# Design review: a nanobody against a bacterial transcriptional regulator

The target is a transcriptional regulator with C-terminal CBS domains, from Bacteria; the sequence used may be one domain of it.

Target sequence: MKITLPALKIALSTNIKRLRKEQGISQEKLALKADIDRSYMSEVERCLANPSIEALLKIGNALEVTPCELLQLGKKRS

Starting nanobody, numbered sequentially along the chain rather than by an antibody scheme: EVQLVESGGGLVRAGGSLRLSCAASLRISDGDYNTMGWFRQDPGKEREFVAAIDMDDGITSYPDSVKGRFTISKDNARNAVYLQMNNLKPEDTAVYYCAVLRYDYETDALYLYWGQGTQVTVSS

The two are predicted to dock like this:
Amino acid sequence: MKITLPALKIALSTNIKRLRKEQGISQEKLALKADIDRSYMSEVERCLANPSIEALLKIGNALEVTPCELLQLGKKRS
Amino acid sequence: EVQLVESGGGLVRAGGSLRLSCAASLRISDGDYNTMGWFRQDPGKEREFVAAIDMDDGITSYPDSVKGRFTISKDNARNAVYLQMNNLKPEDTAVYYCAVLRYDYETDALYLYWGQGTQVTVSS
């Protein structure tokens, strides 16, 4: 299976939204906690940004997960 | 397993419209963490992102190439998404694939599932 950049961006968005909603925090509060610009956080969640490793680290620290977990997209086993 | 069934493809003249449908044959989720969308592919090329919708909050995403012409919508009761394609151009010709990202709480992992694809052909 080959993963495309758009598919990875959607996975990132989906994982971020799941994690912050489970923690009961808004997109705005996540941006504040991660020290990420509000509009940039919106772009990440709307799959319009290509965040740097540093941005993934900041978001991950705010959500208490690793960048690996943010980018997680599994291969379904039969 | 998640099975996705696309319909609505076909042949249309440039400037025309088509509406694609995609329904899950299995329960997708409670709707909190799933994103559904559409990709398209020409032979020999990578799949190109077309549209996505968050099945919980309804927020949509589109690349510039289709923005303003295509609209994705959802029906959570039917576990379905729709792609309204207006002002179609010959370059929109492709096989269109429905996709879903579903979080599996048993494995604690997000997975990507694909439909079989439906052909859209836009003639000049």

No laboratory measurements were used: the structures and the effects on binding described here are all computational predictions.

## Step 1: Y103K

The starting design was the first reference. Its Y103, in CDR3, laid an aromatic ring against the target's R18. The swap to lysine replaced that ring with a flexible, positively charged chain.

If Y103K is applied to the binder, binding is predicted to go down, and by a large margin. The reference stayed as it was. The model could not settle on a reliable placement for K103, so no new contact can be described. The likely reason is the loss of the ring from R18, perhaps made worse by setting one positive charge near another.

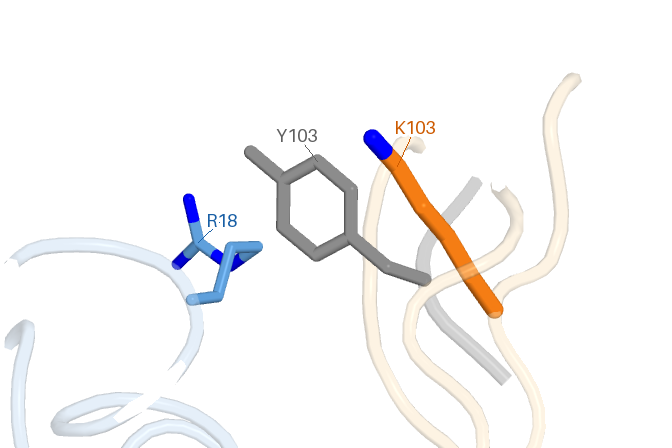
Y103K beside the target's R18, with the old side chain in gray, the new one in orange and the target in blue. Dashes in these pictures mark polar contacts in a single prediction; the discussion ignores those that don't recur across predictions.

## Step 2: L110R

L110, also in CDR3, sat against the target's A11, T14 and L73. Its backbone bonded to Q72 and, backbone to backbone, to G74. The swap exchanged a compact, greasy side chain for a long, charged one.

For L110R, the model expected binding to fall far below the reference, which was kept. No trustworthy pose came out for R110. A long charged chain probably suits this small, largely apolar site poorly.

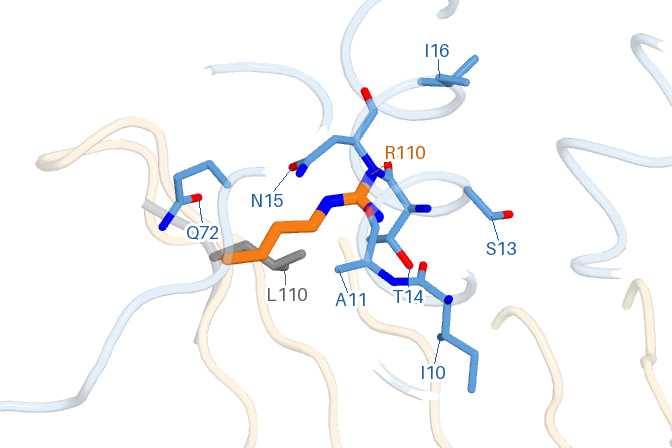
L110R laid onto the earlier design's pose, near the target's A11, T14 and Q72.

## Step 3: Y113D

Y113, near the end of CDR3, rested its ring on the target's K76. Aspartate is smaller and carries a negative charge, opposite to that of the lysine it would face.

With Y113D, the association of this binder with the target was predicted to deteriorate plainly, and the swap was not carried forward. The modelled position of D113 was too uncertain to read contacts from. One inference is that the opposite charge did not make up for the lost ring surface over K76.

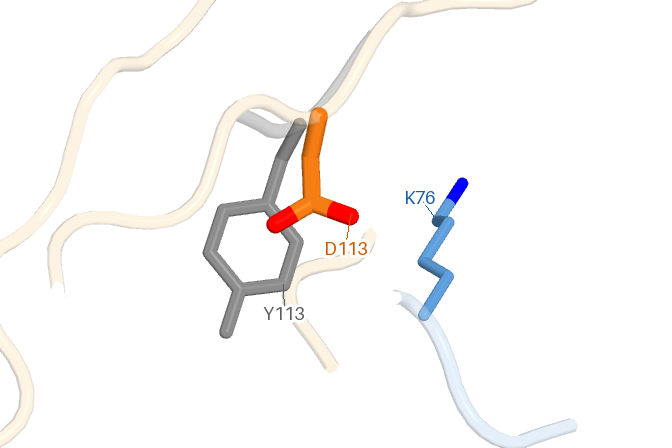
Y113D close to the target's K76.

## Step 4: Y33R

Y33, in CDR1, had no lasting contact with the target in the reference, although K17, R18, K21 and E22 of the target lay in its neighborhood. The swap put a positive charge there.

If Y33R is applied to the binder, binding is predicted to go down sharply. The reference still held. R33 had no dependable pose. Repulsion from the target's cluster of positive side chains is a reasonable suspect, with E22 apparently too little to offset it.

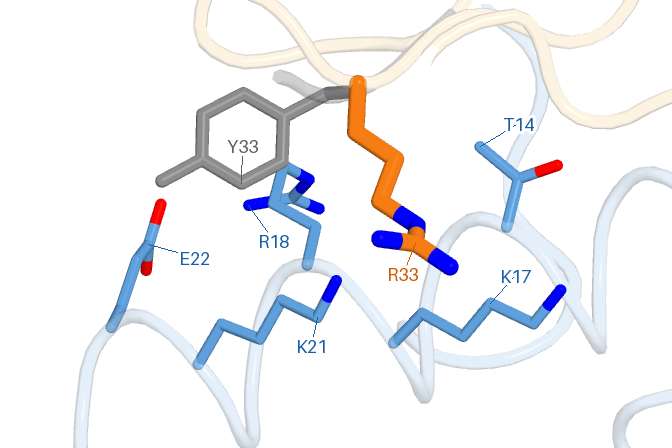
Y33R near the target's K17, R18, K21 and E22.

## Step 5: A109T

A109, in CDR3 next to L110, only grazed the target's Q72. Threonine is slightly larger and adds a hydroxyl group.

For A109T, the model expected binding to rise plainly, so the design carrying T109 became the new reference. T109 now sat firmly against Q72, and the backbone of the neighboring D108 gained a hydrogen bond to the same residue. In exchange, F39 lost its contact with A7 and F49 its contact with I10. The likeliest reason is that the extra bulk filled space beside Q72 that alanine had left open.

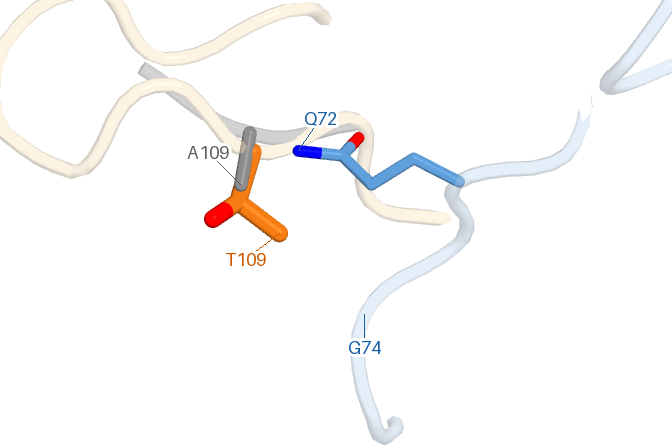
A109T beside the target's Q72 and G74.

## Step 6: Y111N

In this reference, Y111 of CDR3 packed against the target's G74. The swap to asparagine took away the aromatic ring and left a shorter, polar side chain.

With Y111N, the association of this binder with the target was predicted to deteriorate, and the reference did not change. N111 made only glancing contact with L73, G74 and K75. Elsewhere, Y33 moved onto R18 and K21, and F39 regained A7. Against that, N34 and L101 both let go of T14, and the D108 backbone lost its bond to Q72. The small polar side chain probably covered this stretch of the target less well than the ring had.

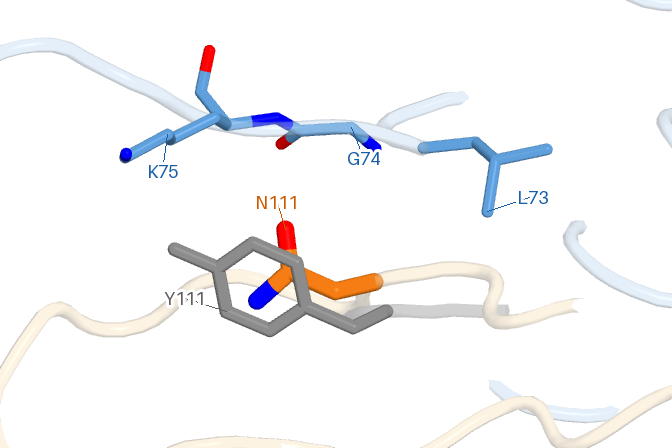
Y111N near the target's L73, G74 and K75.

## Step 7: Y105K

Y105, in CDR3, held a hydrogen bond to the target's E22. Lysine offered a positive charge that could, in principle, pair with that glutamate.

If Y105K is applied to the binder, binding is predicted to go down, so Y105 was kept. K105 found no lasting partner on the target. F39 picked up A7, and F49 picked up P6 and I10, while L101 left T14 and T109 left Q72. The lost link to E22 is the plainest explanation; the pairing that charge alone might suggest did not appear in the model.

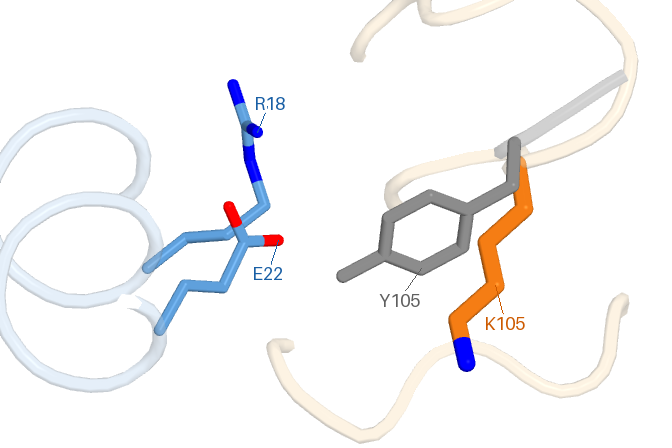
Y105K near the target's R18 and E22.

## Step 8: N34Y

N34, in CDR1, packed against the target's T14. The swap introduced a much larger, aromatic side chain next to Y33.

For N34Y, the model expected binding to fall, and the reference stood. Y34 kept no steady contact with the target. Its neighbor Y33, however, gained T14, K17 and R18. The contacts therefore do not fully explain the result; perhaps the larger ring simply fitted poorly where asparagine had sat.

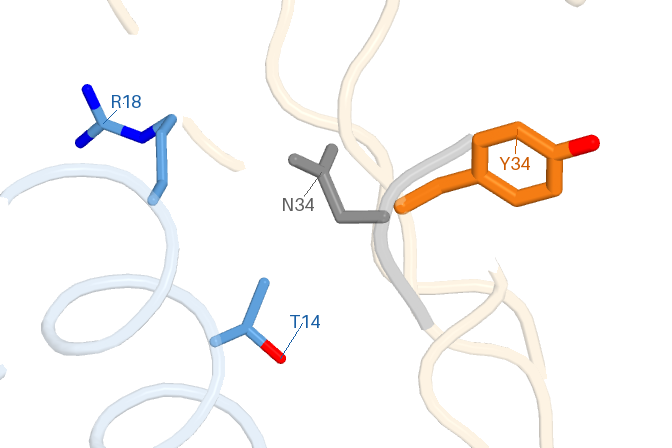
N34Y near the target's T14 and R18.

## Step 9: Y111V

This swap returned to Y111 and its packing against G74. Valine, like asparagine, is small and has no ring, but it is apolar.

With Y111V, the association of this binder with the target was predicted to deteriorate badly, and Y111 remained in the reference. V111 rested on K76 instead of G74. The shifts elsewhere matched those seen with asparagine: Y33 gained R18 and K21, F39 gained A7, N34 and L101 lost T14, and the D108 backbone lost Q72. Loss of the broad ring is the shared thread. Why valine was predicted to be worse than asparagine is not clear from the contacts.

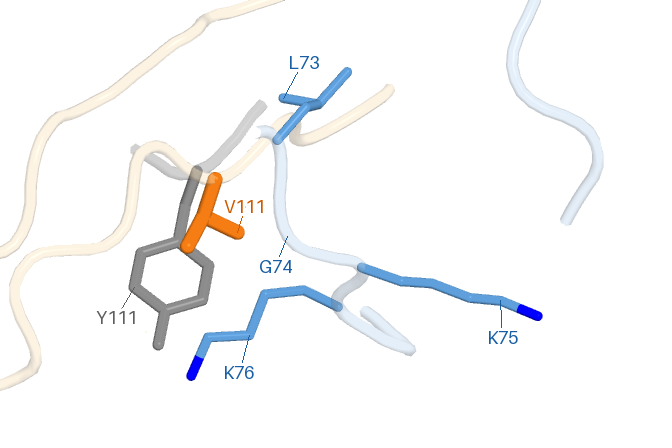
Y111V near the target's L73, G74, K75 and K76.

## Step 10: Y105S

Y105 and its hydrogen bond to E22 came up again, this time with serine as the replacement. Serine keeps a hydroxyl group but is far shorter and has no ring.

If Y105S is applied to the binder, binding is predicted to go down by a large margin. The reference was retained. The model gave no reliable pose for S105. A side chain this short may well fail to bridge to E22, which would agree with the earlier lysine result in pointing to the value of that link.

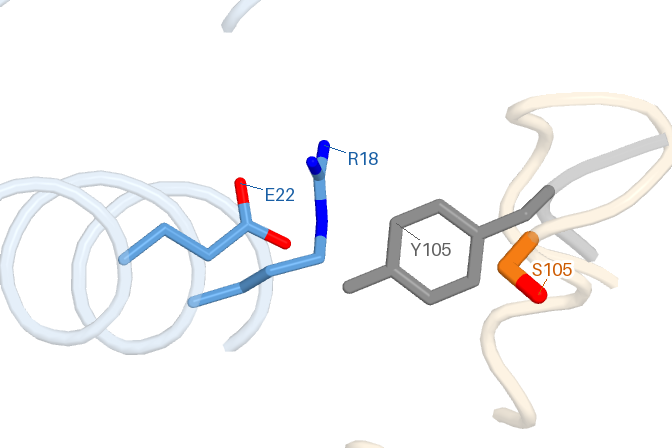
Y105S near the target's R18 and E22.

## Step 11: S61N

S61, in CDR2, packed against the target's R46, and its side chain made a hydrogen bond to that residue's backbone. Asparagine is also polar, but larger.

For S61N, the model expected binding to fall, and serine was kept. N61 still lay against R46, but the hydrogen bond was gone. F39 gained A7 and F49 gained I10, while L101 lost A11. The missing bond is a likely contributor, which suggests that polarity alone was not enough and that size mattered too.

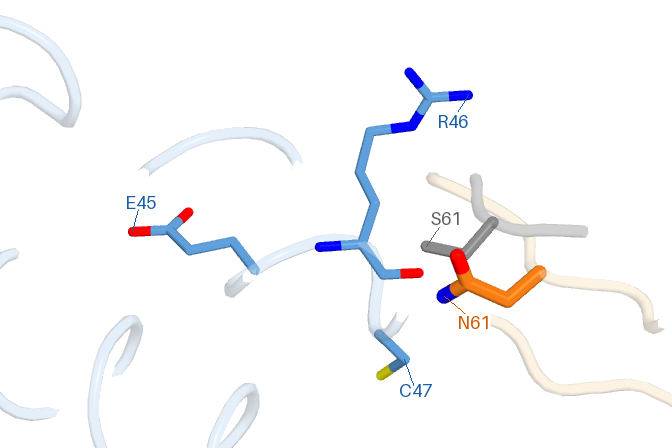
S61N near the target's E45, R46 and C47.

## Step 12: L101F

L101, in CDR3, packed against the target's I10, A11 and T14. Phenylalanine is apolar as well, but broader and aromatic.

With L101F, the association of this binder with the target was predicted to improve plainly, and the new reference carried A109T + L101F. F101 reached A7, I10, A11 and L73, giving up T14. Y33 also gained R18 and K21, and F39 gained A7, while N34 lost T14 and T109 lost its packing on Q72. The wider ring probably covered more of the target's greasy surface, enough to outweigh those losses.

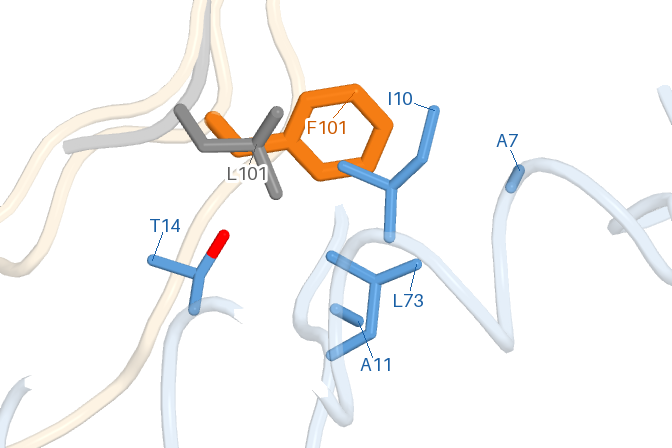
L101F among the target's A7, I10, A11, T14 and L73.

## Step 13: L110Y

L110 still sat against A11, T14 and L73 in the new reference, with its backbone bonded to Q72 and G74. Tyrosine brought a larger ring and a hydroxyl group.

If L110Y is applied to the binder, binding is predicted to go down sharply, and the swap was dropped. Y110 bonded through its side chain to the backbone of T14, packed on T14 and N15, and kept the backbone link to G74. It lost A11, L73 and the backbone bond to Q72. Around it, T35 exchanged its hydrogen bond to T14 for packing, Y103 and T109 formed hydrogen bonds to R18 and Q72, Y33 lost K21, and F101 lost A11. The ring was probably too large for the site leucine had filled, and the new polar contacts did not make up for that.

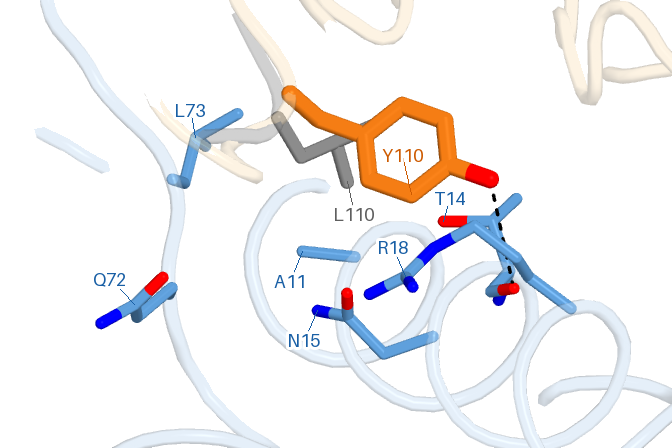
L110Y near the target's A11, T14, N15, Q72 and L73.

## Step 14: D108G

D108, in CDR3, touched the target through a backbone hydrogen bond to Q72. Glycine removed the charged side chain and left only backbone.

For D108G, the model expected binding to hold about level, so the reference was left unchanged. G108 made the same backbone bond to Q72. The aspartate side chain probably contributed little here, since the contact that mattered did not depend on it.

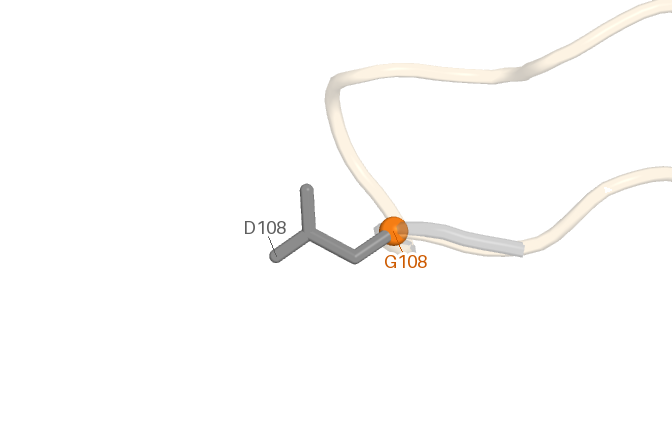
D108G, with no target residue close enough to be drawn.

## Step 15: D30P

D30, in CDR1, had no steady contact with the target. Proline removed its charge and introduced a more rigid residue.

With D30P, the association of this binder with the target was predicted to hold about steady, and D30 stayed in the reference. P30 made no lasting contact either. The position probably lies too far from the interface for its side chain to matter much.

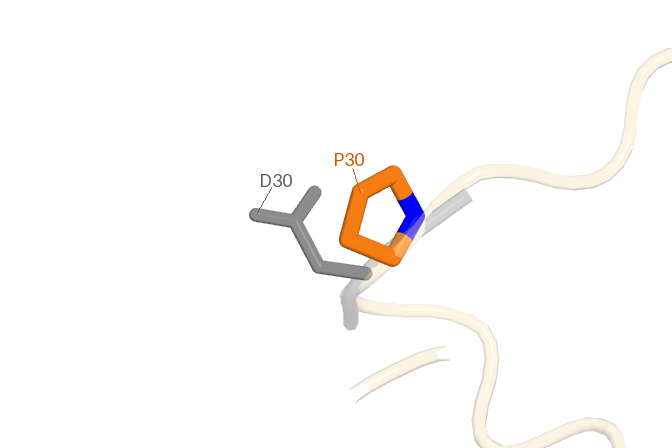
D30P, with no target residue close enough to be drawn.

## Step 16: I59S

I59, in CDR2, brushed against the target's K17 and R46 without settling on either. Serine is smaller and polar.

If I59S is applied to the binder, binding is predicted to stay about flat, and the swap was not adopted. S59 formed a hydrogen bond to K17. At the same time, Y33 lost R18 and K21, and D57 lost its salt bridge with K17. The gain and the losses may roughly have cancelled.

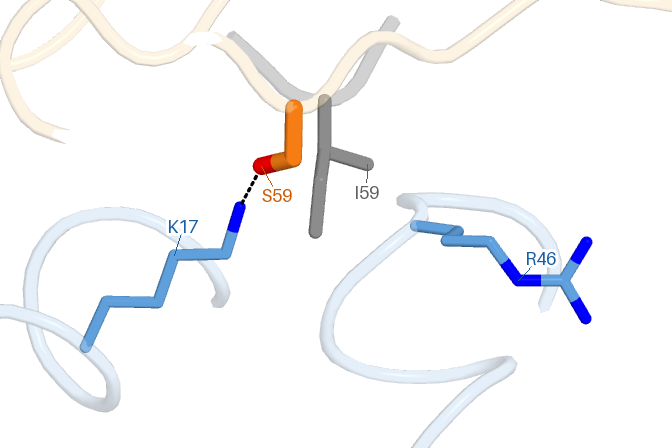
I59S near the target's K17 and R46.

## Step 17: Y103D

Y103 again faced R18, this time with aspartate as the replacement. Its negative charge is opposite to that of the arginine, but it has no ring.

For Y103D, the model expected binding to fall a long way, and Y103 was kept. D103 only skimmed R18, and the D108 backbone lost its bond to Q72. As neither a positive nor a negative side chain worked here in the predictions, the missing ring is a better explanation than charge.

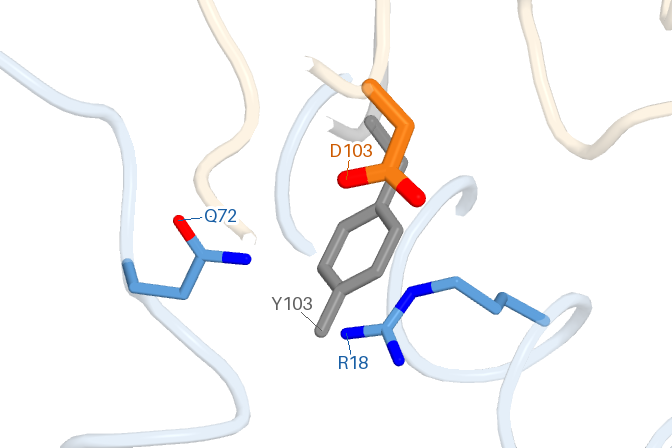
Y103D near the target's R18 and Q72.

## Step 18: Y103F

Phenylalanine was tried next at the same position. It keeps the ring that packs on R18 and lacks only the hydroxyl group.

With Y103F, the association of this binder with the target was predicted to hold about level, and the reference was left alone. F103 packed on R18 as the tyrosine had. Y33 gained T14 and K17 and a hydrogen bond to K21, while the D108 backbone lost Q72. The ring appears to do most of the work here, with the hydroxyl largely dispensable.

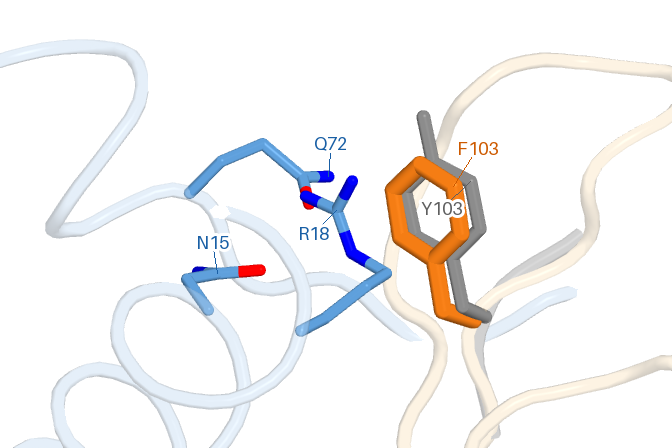
Y103F near the target's N15, R18 and Q72.

## Step 19: L110F

This swap put an aromatic but fully apolar side chain at L110, against the same A11, T14 and L73 and with the same backbone bonds at stake.

If L110F is applied to the binder, binding is predicted to go down by a large margin, so leucine was retained. F110 packed on T14, N15 and R18 and kept the backbone link to G74, but lost A11, L73 and the backbone bond to Q72. Y33 also lost K21, D57 lost K17, and the D108 backbone lost Q72. Because this ring is apolar, size is the likelier problem than polarity.

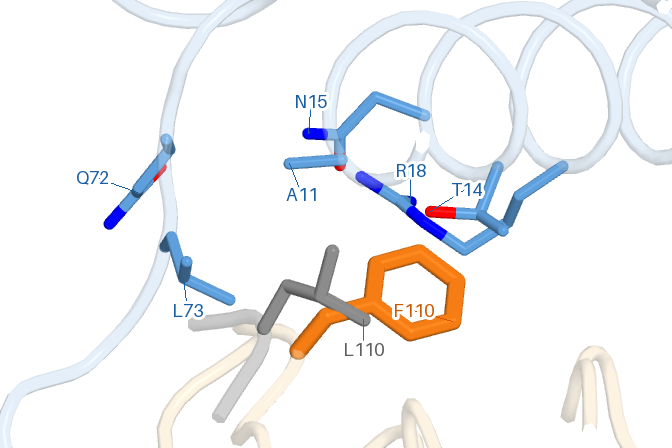
L110F near the target's A11, T14, N15, R18 and L73.

## The design that came out ahead

The best design overall was the start with A109T + L101F, predicted to bind far better than the starting nanobody. Each swap was predicted to help when it was added.

Final sequence: EVQLVESGGGLVRAGGSLRLSCAASLRISDGDYNTMGWFRQDPGKEREFVAAIDMDDGITSYPDSVKGRFTISKDNARNAVYLQMNNLKPEDTAVYYCAVFRYDYETDTLYLYWGQGTQVTVSS

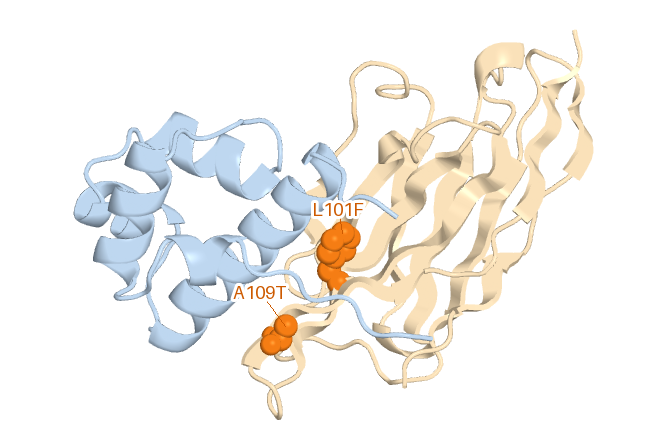
The whole final complex, with the target in pale blue, the binder in pale orange and the swapped side chains, T109 and F101, as orange spheres.

## What this target wants from a binder

The predictions favor a binder whose CDR3 covers the target's greasy helix surface and the loop around L73 to K76. At 101, a broad apolar side chain is the better choice: phenylalanine outdid leucine against A7, I10, A11 and L73. At 110, the preference runs the other way. Leucine suits the site beside A11, T14 and L73, and arginine, tyrosine and phenylalanine were all predicted to be much worse. Being apolar is not enough there; the side chain must also be compact.

Aromatic rings matter along the rest of the loop. Position 103 needs one over R18, with or without a hydroxyl, and neither charge replaced it. Tyrosine is favored at 111, against G74 to K76, over small side chains, whether polar or apolar. It is also favored at 113 over K76, though only aspartate was tested against it. At 105, tyrosine's link to E22 seems worth keeping, since both lysine and serine fell short. Threonine at 109 is favored over alanine. Its packing on Q72 faded once F101 was added, so that contact may not be the whole reason.

Outside CDR3, serine at 61 is preferred for its bond to the backbone of R46, and asparagine at 34 is preferred to tyrosine, for reasons that remain unclear. The target presents K17, R18 and K21 close together, so added positive charge nearby is best avoided, as arginine at 33 suggests. In the final model, D54, D56 and D57 form salt bridges with K17 or K21, and D104 does so with K76. Those acids look well matched to their partners, but none was swapped. The same caution applies to T35, F39 and F49, which line the surface around P6, A7, I10 and T14.

Positions 30, 59 and 108 look tolerant of the single changes tried, which leaves room to adjust other properties. For 108, this holds as long as the backbone can still reach Q72. Finally, new contacts should not be taken as proof of progress: tyrosine at 110 gained several hydrogen bonds in the model, yet was still predicted to weaken binding sharply.